Mutational analysis of a nanobody designed against a DUF2789 domain-containing protein

The target is a DUF2789 domain-containing protein from Pseudomonadota, modelled with this sequence: MNTTQPHFAALFAQLGLPDDDQSIAEFLHKHRSMAQDMRLAEAPYWSASQAAFLREALSQDAEWALVVDQLSKALEAPEASRP

The starting nanobody, numbered sequentially rather than by an antibody scheme, is: EVQLVESGGGLVQPGGSLRLSCAASGFTFLFYFMYWVRQAPGKGLEWVATINALGLFTYYVDSVKGRFTISRDNAKKSLYLQMNSLRAEDTAVYYCARPKSSLSPSYYFSGDFYYRGQGTLVTVSS

Predicted starting complex, target first:
């Protein structure tokens, strides 16, 4: 499944993660079971510097804030959704 | 205003070492891939090294691999280039560079879309 946010590759590259479409899809699949109420930057799989990047993006930059918010939404949505 | 100020250049013998620094201001340093590029006398700009925002991925032109190390300190808004085992062909003005957009990272520098400082001269001479 392709990502729906055109800048996910840029975000993953900035975070130091593999940024190809397959790696992004695997990341989304791996972490979609996270609790729905958890803020993205508080997830246990980020390093301290990655979490700081995500917080700063949300507070300092409207375009990065959009990209980070779309990642959070992608992680909350199951790949095969159910009502 | 975007400002990049390079320092640390000087005269060094072949085999010697120098560490270059770049102080950044006027933008949110954390969000940008950063680059070192150089220009030897009478030559065009040559890409040297790239580092991602968090300093976790680094990339180098083949001629400097194993000798040069790019690093950054995001708290100090600073970019560094440690240059070891210097050779005469490393003689150049060295520039730090920032791409125009943080949303379009590139492993390799494209000369059309960047800001750079005034540069710092490195001379390697026996």
């Amino acid at each position: 499944m392709n990502t729906t946010q055109p800048h996910f590759a840029a975000l993953f590259a900035q975070l130091g993660l593999p940024d190809d479409d397959q790696s992004i899809a695997e990341f989304l699949h791996k972490h979609r079971s996270m609790a729905q109420d958890m803020r993205l930057a508080e997830a246990p799989y980020w390093s301290a510097s990655q979490a700081a990047f995500l917080r700063e993006a949300l507070s300092q930059d409207a375009e990065w804030a959009l990209v980070v918010d779309q990642l959070s939404k992608a992680l909350e949505a199951p790949e095969a959704s159910r009502p | 205003e975007v400002q990049l100020v390079e320092s640390g250049g000087g005269l060094v013998q072949p085999g010697g070492s120098l560490r270059l620094s770049c102080a950044a201001s006027g933008f949110t340093f954390l969000f940008y891939f950063m680059y070192w590029v150089r220009q030897a006398p009478g030559k065009g700009l040559e890409w040297v090294a790239t580092i991602n925002a968090l300093g976790l991925f680094t990339y180098y032109v083949d001629s400097v691999k194993g000798r040069f190390t790019i690093s950054r300190d995001n708290a100090k808004k600073s970019l560094y280039l440690q240059m070891n085992s210097l050779r005469a062909e490393d003689t150049a003005v060295y520039y730090c560079a920032r791409p125009k957009s943080s949303l379009s990272p590139s492993y390799y520098f494209s000369g059309d879309f960047y800001y750079r400082g005034q540069g710092t001269l490195v001379t390697v001479s026996s």

All structures and changes in binding described here are computational predictions, not laboratory measurements.

The first variant, Phe31Asn in the binder's CDR1, gives a predicted loss of binding. In the parent, Phe31 lies against target Phe53, Glu56, Ala57, Gln60, Asp61 and Trp64, whereas the variant cannot be placed reliably on the target. A small polar amide is probably a poor substitute for a hydrophobic side chain beside two aromatic rings.

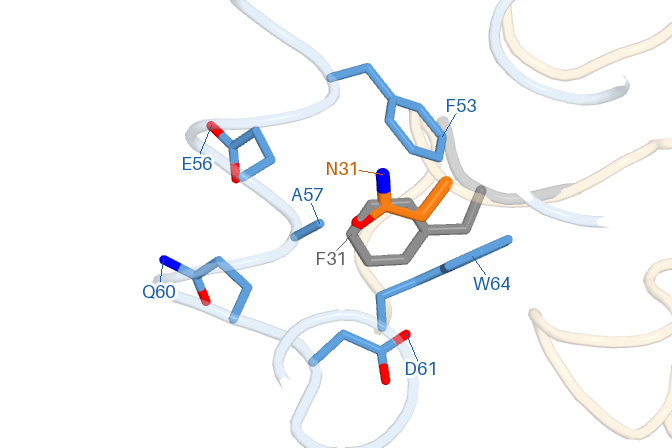
Phe31Asn, with the old side chain in gray, the new one in orange and target residues, including Phe53, Ala57 and Trp64, in blue. Throughout, dashed lines are the polar contacts of just the one model drawn; the discussion ignores those that don't recur across predictions.

Computed binding also goes down with Ser102Asn in CDR3. The serine rests on target Trp64 and hydrogen-bonds to it, while its backbone bonds to target Gln14. No dependable complex emerges with asparagine, whose larger polar group may not fit the same geometry.

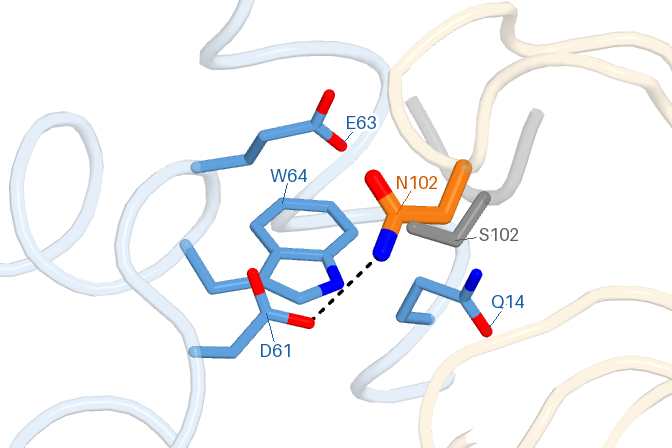
Ser102Asn beside target Gln14, Asp61, Glu63 and Trp64.

Phe33Gln in CDR1 produces a large predicted gain and becomes the parent. The phenylalanine packs against target Ala13 and Gln14, whereas the glutamine forms a hydrogen bond with Gln14, suggesting that this polar residue is better served by another amide than by a ring. The surroundings adjust too: the backbones of binder Phe31 and Ser102 give up their bonds to Gln14, that of Phe31 bonds to target Trp64 instead, and binder Thr28 gains a hydrogen bond to target Gln60.

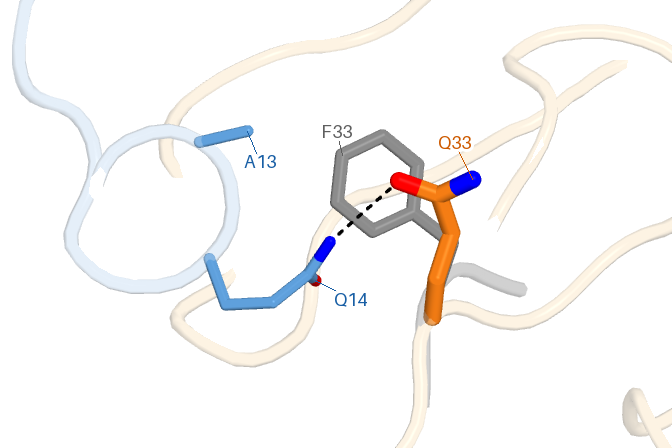
Phe33Gln with target Ala13 and Gln14.

Ala53Asn in CDR2 is strongly disfavored by the calculation. Binder Ala53 sits against target Gln14 and hydrogen-bonds to it through the backbone, but the variant has no well-defined binding mode. So close an approach probably leaves little room beyond a methyl group.

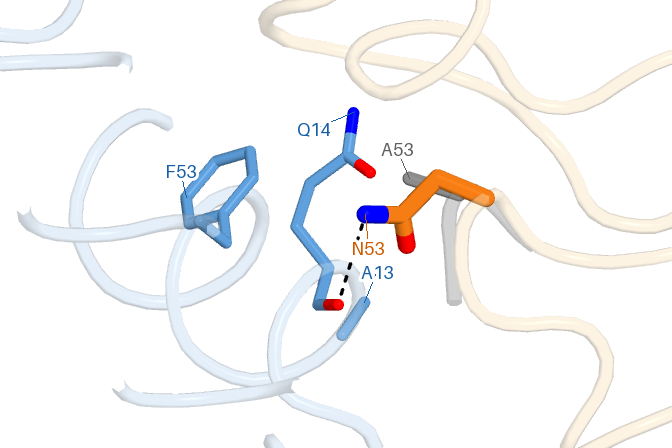
Ala53Asn near target Ala13, Gln14 and Phe53.

The combination Ala53Met/Phe57Asp/Ser102Tyr/Leu103Tyr brings a large predicted loss, with no reliable complex. It enlarges binder residue 53 and puts a charge where Phe57 meets target Gly16 and Leu17. It also introduces two bulky rings where CDR3 contacts target Glu63 and Trp64. Crowding is plausible, although no single mutation can be blamed.

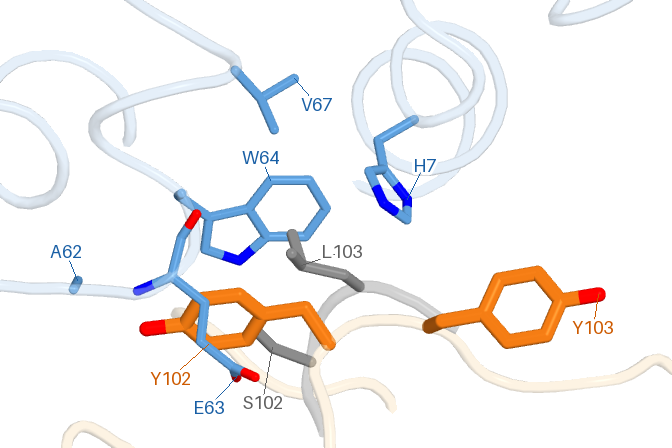
Leu103Tyr and Ser102Tyr, overlaid on the parent's pose, with target His7, Glu63, Trp64 and Val67.

Pro105Leu in CDR3 leaves computed binding essentially unchanged and is not retained. Proline touches target Ala10, and leucine reaches Ala9 as well. The extra contact with a small helical side chain apparently adds little.

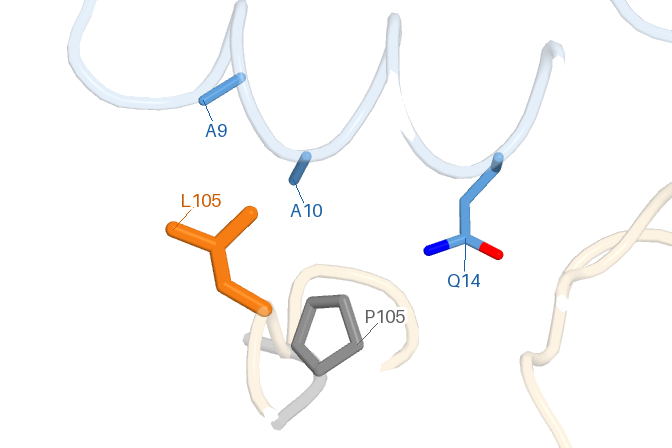
Pro105Leu next to target Ala9, Ala10 and Gln14.

With Phe31Leu, computed binding goes up, and this variant becomes the parent. Leucine keeps the contacts with target Phe53, Glu56, Ala57 and Trp64 and the backbone bond to Trp64, while exchanging Gln60 and Ala62 for Asp61. Nearby, binder Leu30 reaches target Ala52 and binder Ala53 reaches target Phe53, although some hydrogen bonds disappear, including that from binder Thr28 to target Gln60. Unlike asparagine, leucine preserves the hydrophobic character of the site, and its smaller size relative to phenylalanine may let the neighbors settle closer.

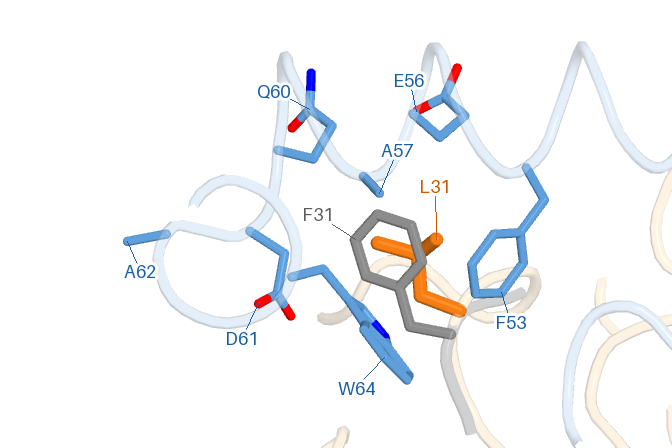
Phe31Leu among target Phe53, Glu56, Ala57, Asp61 and Trp64.

Phe57Asn in CDR2 is neutral in the calculation, so the parent stands. The ring's packing against target Gly16 and Leu17 gives way to glancing contact with Ala13 and Gly16. That packing therefore seems dispensable.

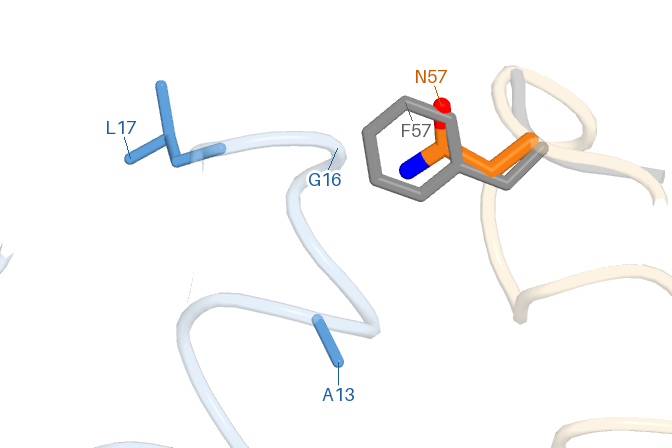
Phe57Asn with target Ala13, Gly16 and Leu17.

A predicted loss follows from Leu103Tyr in CDR3. Leucine lies against target His7, Glu63, Trp64 and Val67; tyrosine hydrogen-bonds to His7 but no longer reaches Val67. CDR1 contacts also shift, with Thr28 regaining its bond to target Gln60 and Leu31 losing its backbone bond to target Trp64. The new polar contacts apparently do not make up for the fit of the branched aliphatic side chain.

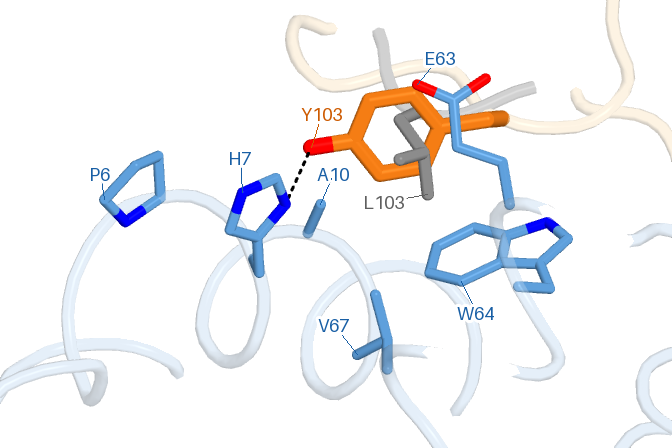
Leu103Tyr beside target His7, Glu63, Trp64 and Val67.

Computed binding falls sharply for Leu31Val/Gln33Asn/Leu54Ile/Leu103Arg, and no trustworthy arrangement of the chains remains. The first two mutations shorten side chains that reach the target's aromatic patch and Gln14, respectively. Isoleucine alters the branching where Leu54 meets target Leu15, Ser49, Gln50 and Phe53, and arginine brings charge near target Trp64 and Val67. Any of these could contribute.

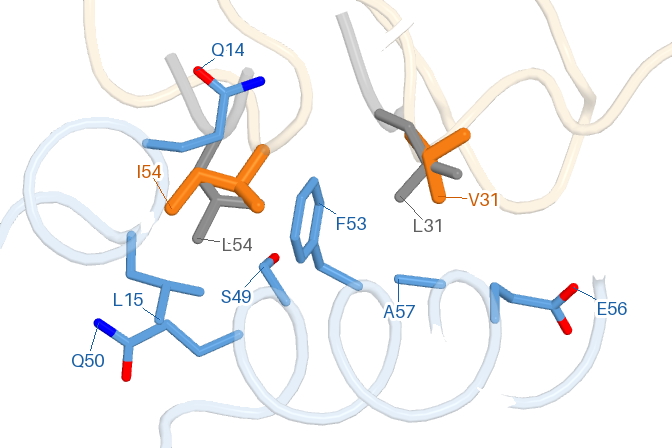
Leu31Val and Leu54Ile with target Leu15, Gln50, Phe53, Glu56 and Ala57.

Ala53Phe gives a large predicted loss. In this parent, the binder's alanine touches both Gln14 and Phe53 of the target. A ring might seem a natural partner for the latter, but the variant cannot be positioned with confidence, which suggests that there is no space for one.

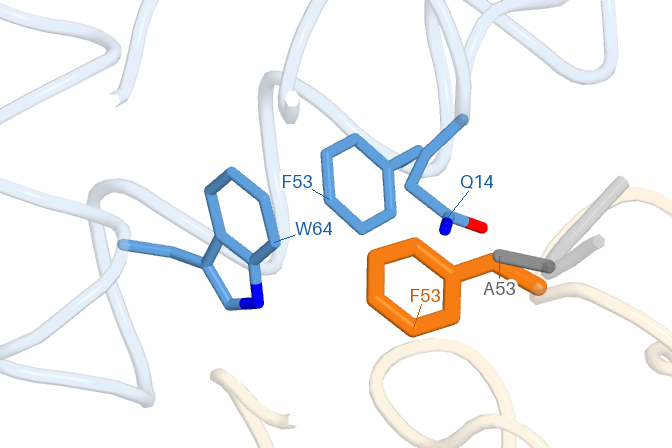
Ala53Phe near target Gln14, Phe53 and Trp64.

Ala53Asn, now in the parent carrying Leu31, is again strongly disfavored by the calculation. As before, no reliable complex is found, so the smaller residue at binder position 31 does not appear to relieve the restriction beside target Gln14.

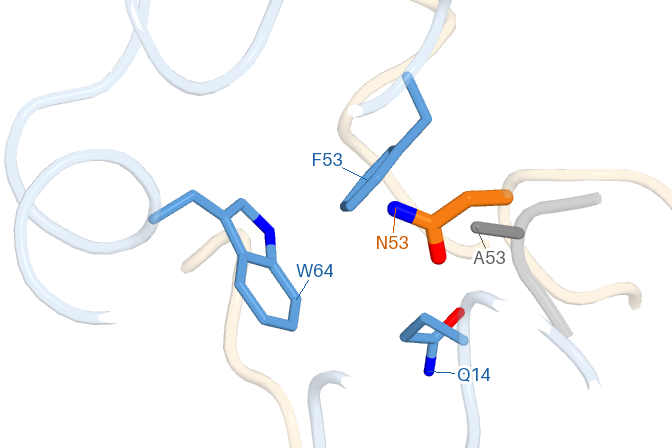
Ala53Asn in the Leu31 background, with target Gln14, Phe53 and Trp64.

Ser101Tyr in CDR3 makes no appreciable difference to computed binding and is not carried forward. The serine hydrogen-bonds to target Glu63, which the tyrosine only grazes. The contacts do not show what offsets the missing bond.

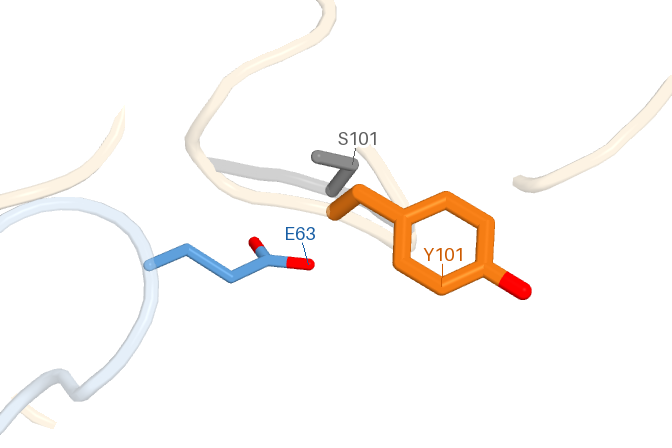
Ser101Tyr and target Glu63.

Phe57Asn/Ser102Pro/Pro105Ile/Phe113Lys is favored by the calculation, and all four mutations pass into the parent. Binder Pro102 packs against target Glu63 and Trp64, giving up the serine's hydrogen bonds to Asp61 and Trp64. Ile105 spans target Ala9 and Ala10, Asn57 only brushes the target, and Lys113 in CDR3 makes no lasting contact. Since Phe57Asn alone and the similar Pro105Leu are neutral, Pro102 is a plausible contributor, perhaps by stiffening the loop, but no variant isolates its effect.

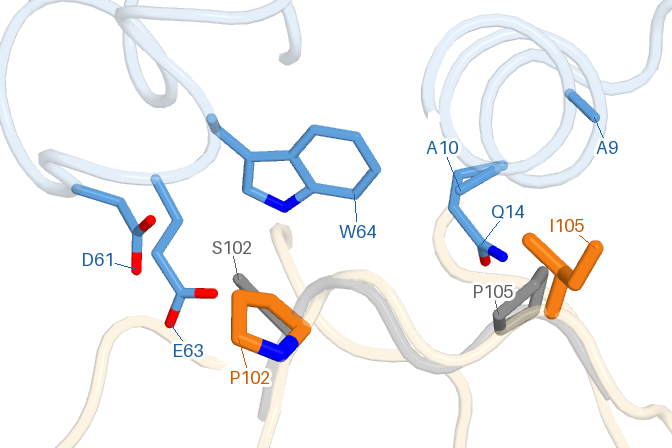
Ser102Pro and Pro105Ile with target Ala9, Ala10, Glu63 and Trp64.

Ala53Gln sends computed binding steeply down. The alanine's close fit against target Gln14 and Phe53 is replaced by no credible binding mode. Glutamine fares like asparagine and phenylalanine despite its flexibility, which points to size rather than polarity as the limit.

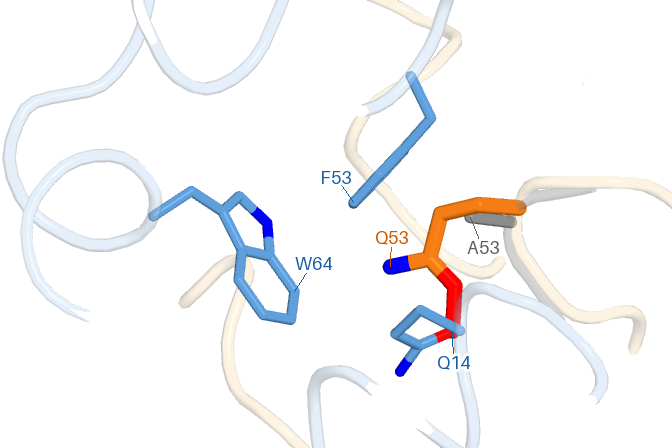
Ala53Gln beside target Gln14, Phe53 and Trp64.

The reversion Leu31Phe results in a predicted loss. The ring adds contacts with target Gln60 and Ala62, and binder Thr28 hydrogen-bonds to Gln60 again. However, binder Ala53 parts from target Phe53, and binder Ser101 loses its bond to target Glu63. Leucine is thus preferred in two backgrounds, possibly because it better accommodates the rest of the interface.

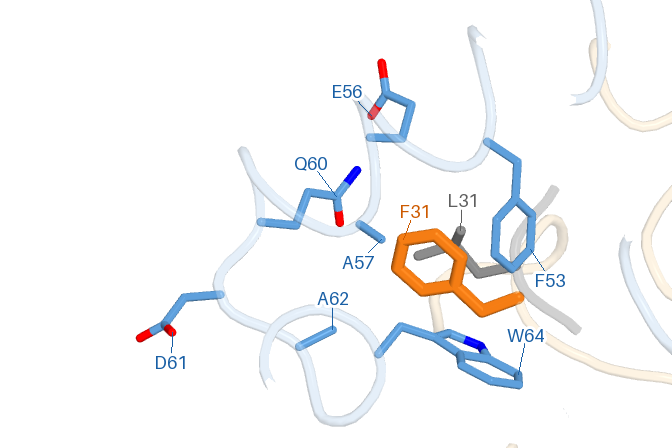
Leu31Phe among target Phe53, Glu56, Gln60, Ala62 and Trp64.

For Leu54Trp in CDR2, the predicted loss is large. Leucine nestles among target Leu15, Ser49, Gln50 and Phe53, whereas the tryptophan variant has no dependable placement. The indole is hydrophobic too, but is probably too large for this site.

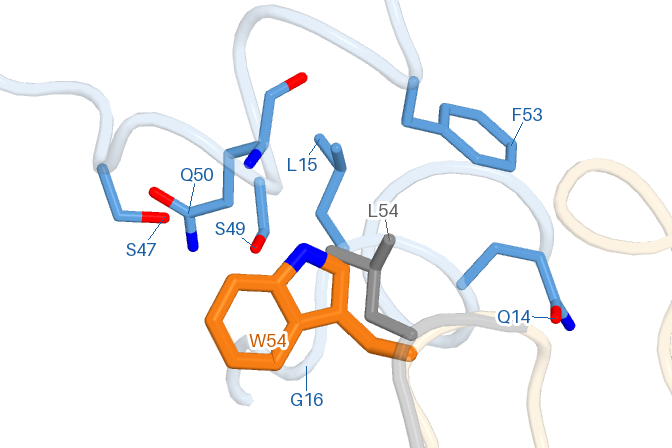
Leu54Trp with target Leu15, Ser49, Gln50 and Phe53.

Leu103Ser lowers computed binding. Serine still touches target Trp64 and forms a hydrogen bond to Glu63, but it loses the contacts with His7 and Val67. As with tyrosine, an added hydrogen bond seems a poor exchange for leucine's nonpolar packing.

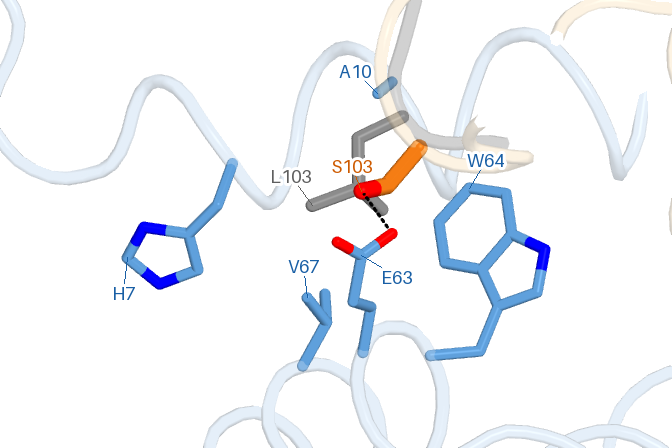
Leu103Ser near target His7, Glu63, Trp64 and Val67.

Ser101Ala is disfavored by the calculation. Removing the hydroxyl eliminates the hydrogen bond to target Glu63 and leaves this residue without a persistent contact. The bond probably helps, but the neutral result with tyrosine suggests that a larger side chain can compensate for its absence.

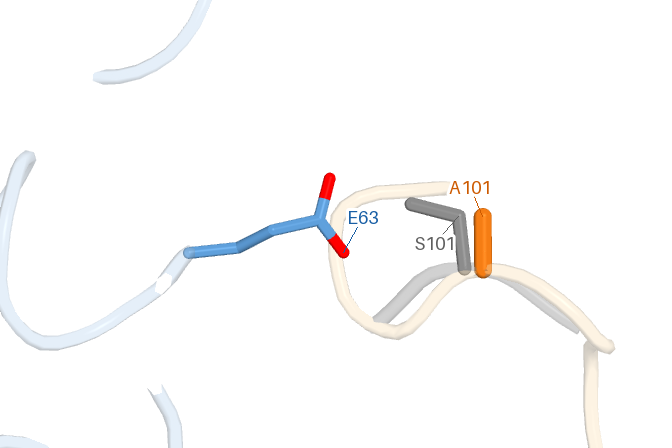
Ser101Ala and target Glu63.

The best design overall carries Phe31Leu/Phe33Gln/Phe57Asn/Ser102Pro/Pro105Ile/Phe113Lys. It has a confidently modelled interface and shows a large predicted gain over the starting nanobody. Its sequence is: EVQLVESGGGLVQPGGSLRLSCAASGFTFLLYQMYWVRQAPGKGLEWVATINALGLNTYYVDSVKGRFTISRDNAKKSLYLQMNSLRAEDTAVYYCARPKSPLSISYYFSGDKYYRGQGTLVTVSS

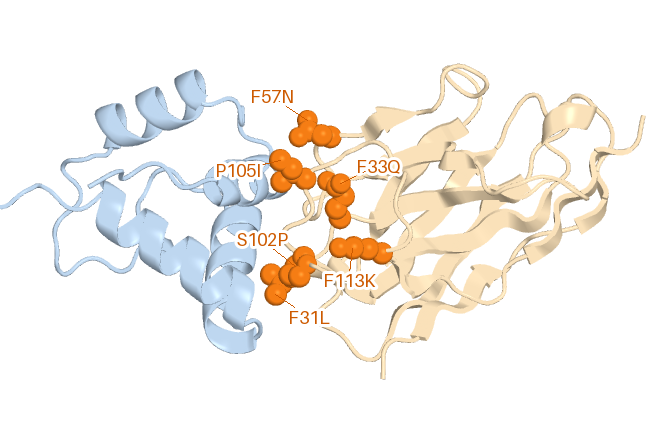
The final complex, with the target in pale blue, the binder in pale orange and the side chains that differ from the start as orange spheres.

Taken together, the predictions favor a binder that gives target Gln14 polar partners and covers target Phe53 and Trp64 with medium-sized hydrophobic side chains. Glutamine at binder position 33 supplies a hydrogen bond to Gln14 and the largest predicted gain from a single mutation, while alanine at position 53 appears to let the backbone approach the same residue. Leucine is preferred at binder position 31, against target Phe53 and Trp64; at 54, against Leu15 and Phe53; and at 103, against His7, Trp64 and Val67. Serine at binder position 101 suits target Glu63, and proline at 102 is compatible with the surface around Trp64, although its own contribution is unresolved. Binder positions 57 and 105 tolerate the single substitutions tried. The calculations argue against enlarging binder Ala53, replacing these leucines with aromatic residues, or trading hydrophobic packing at positions 31 and 103 for small polar side chains.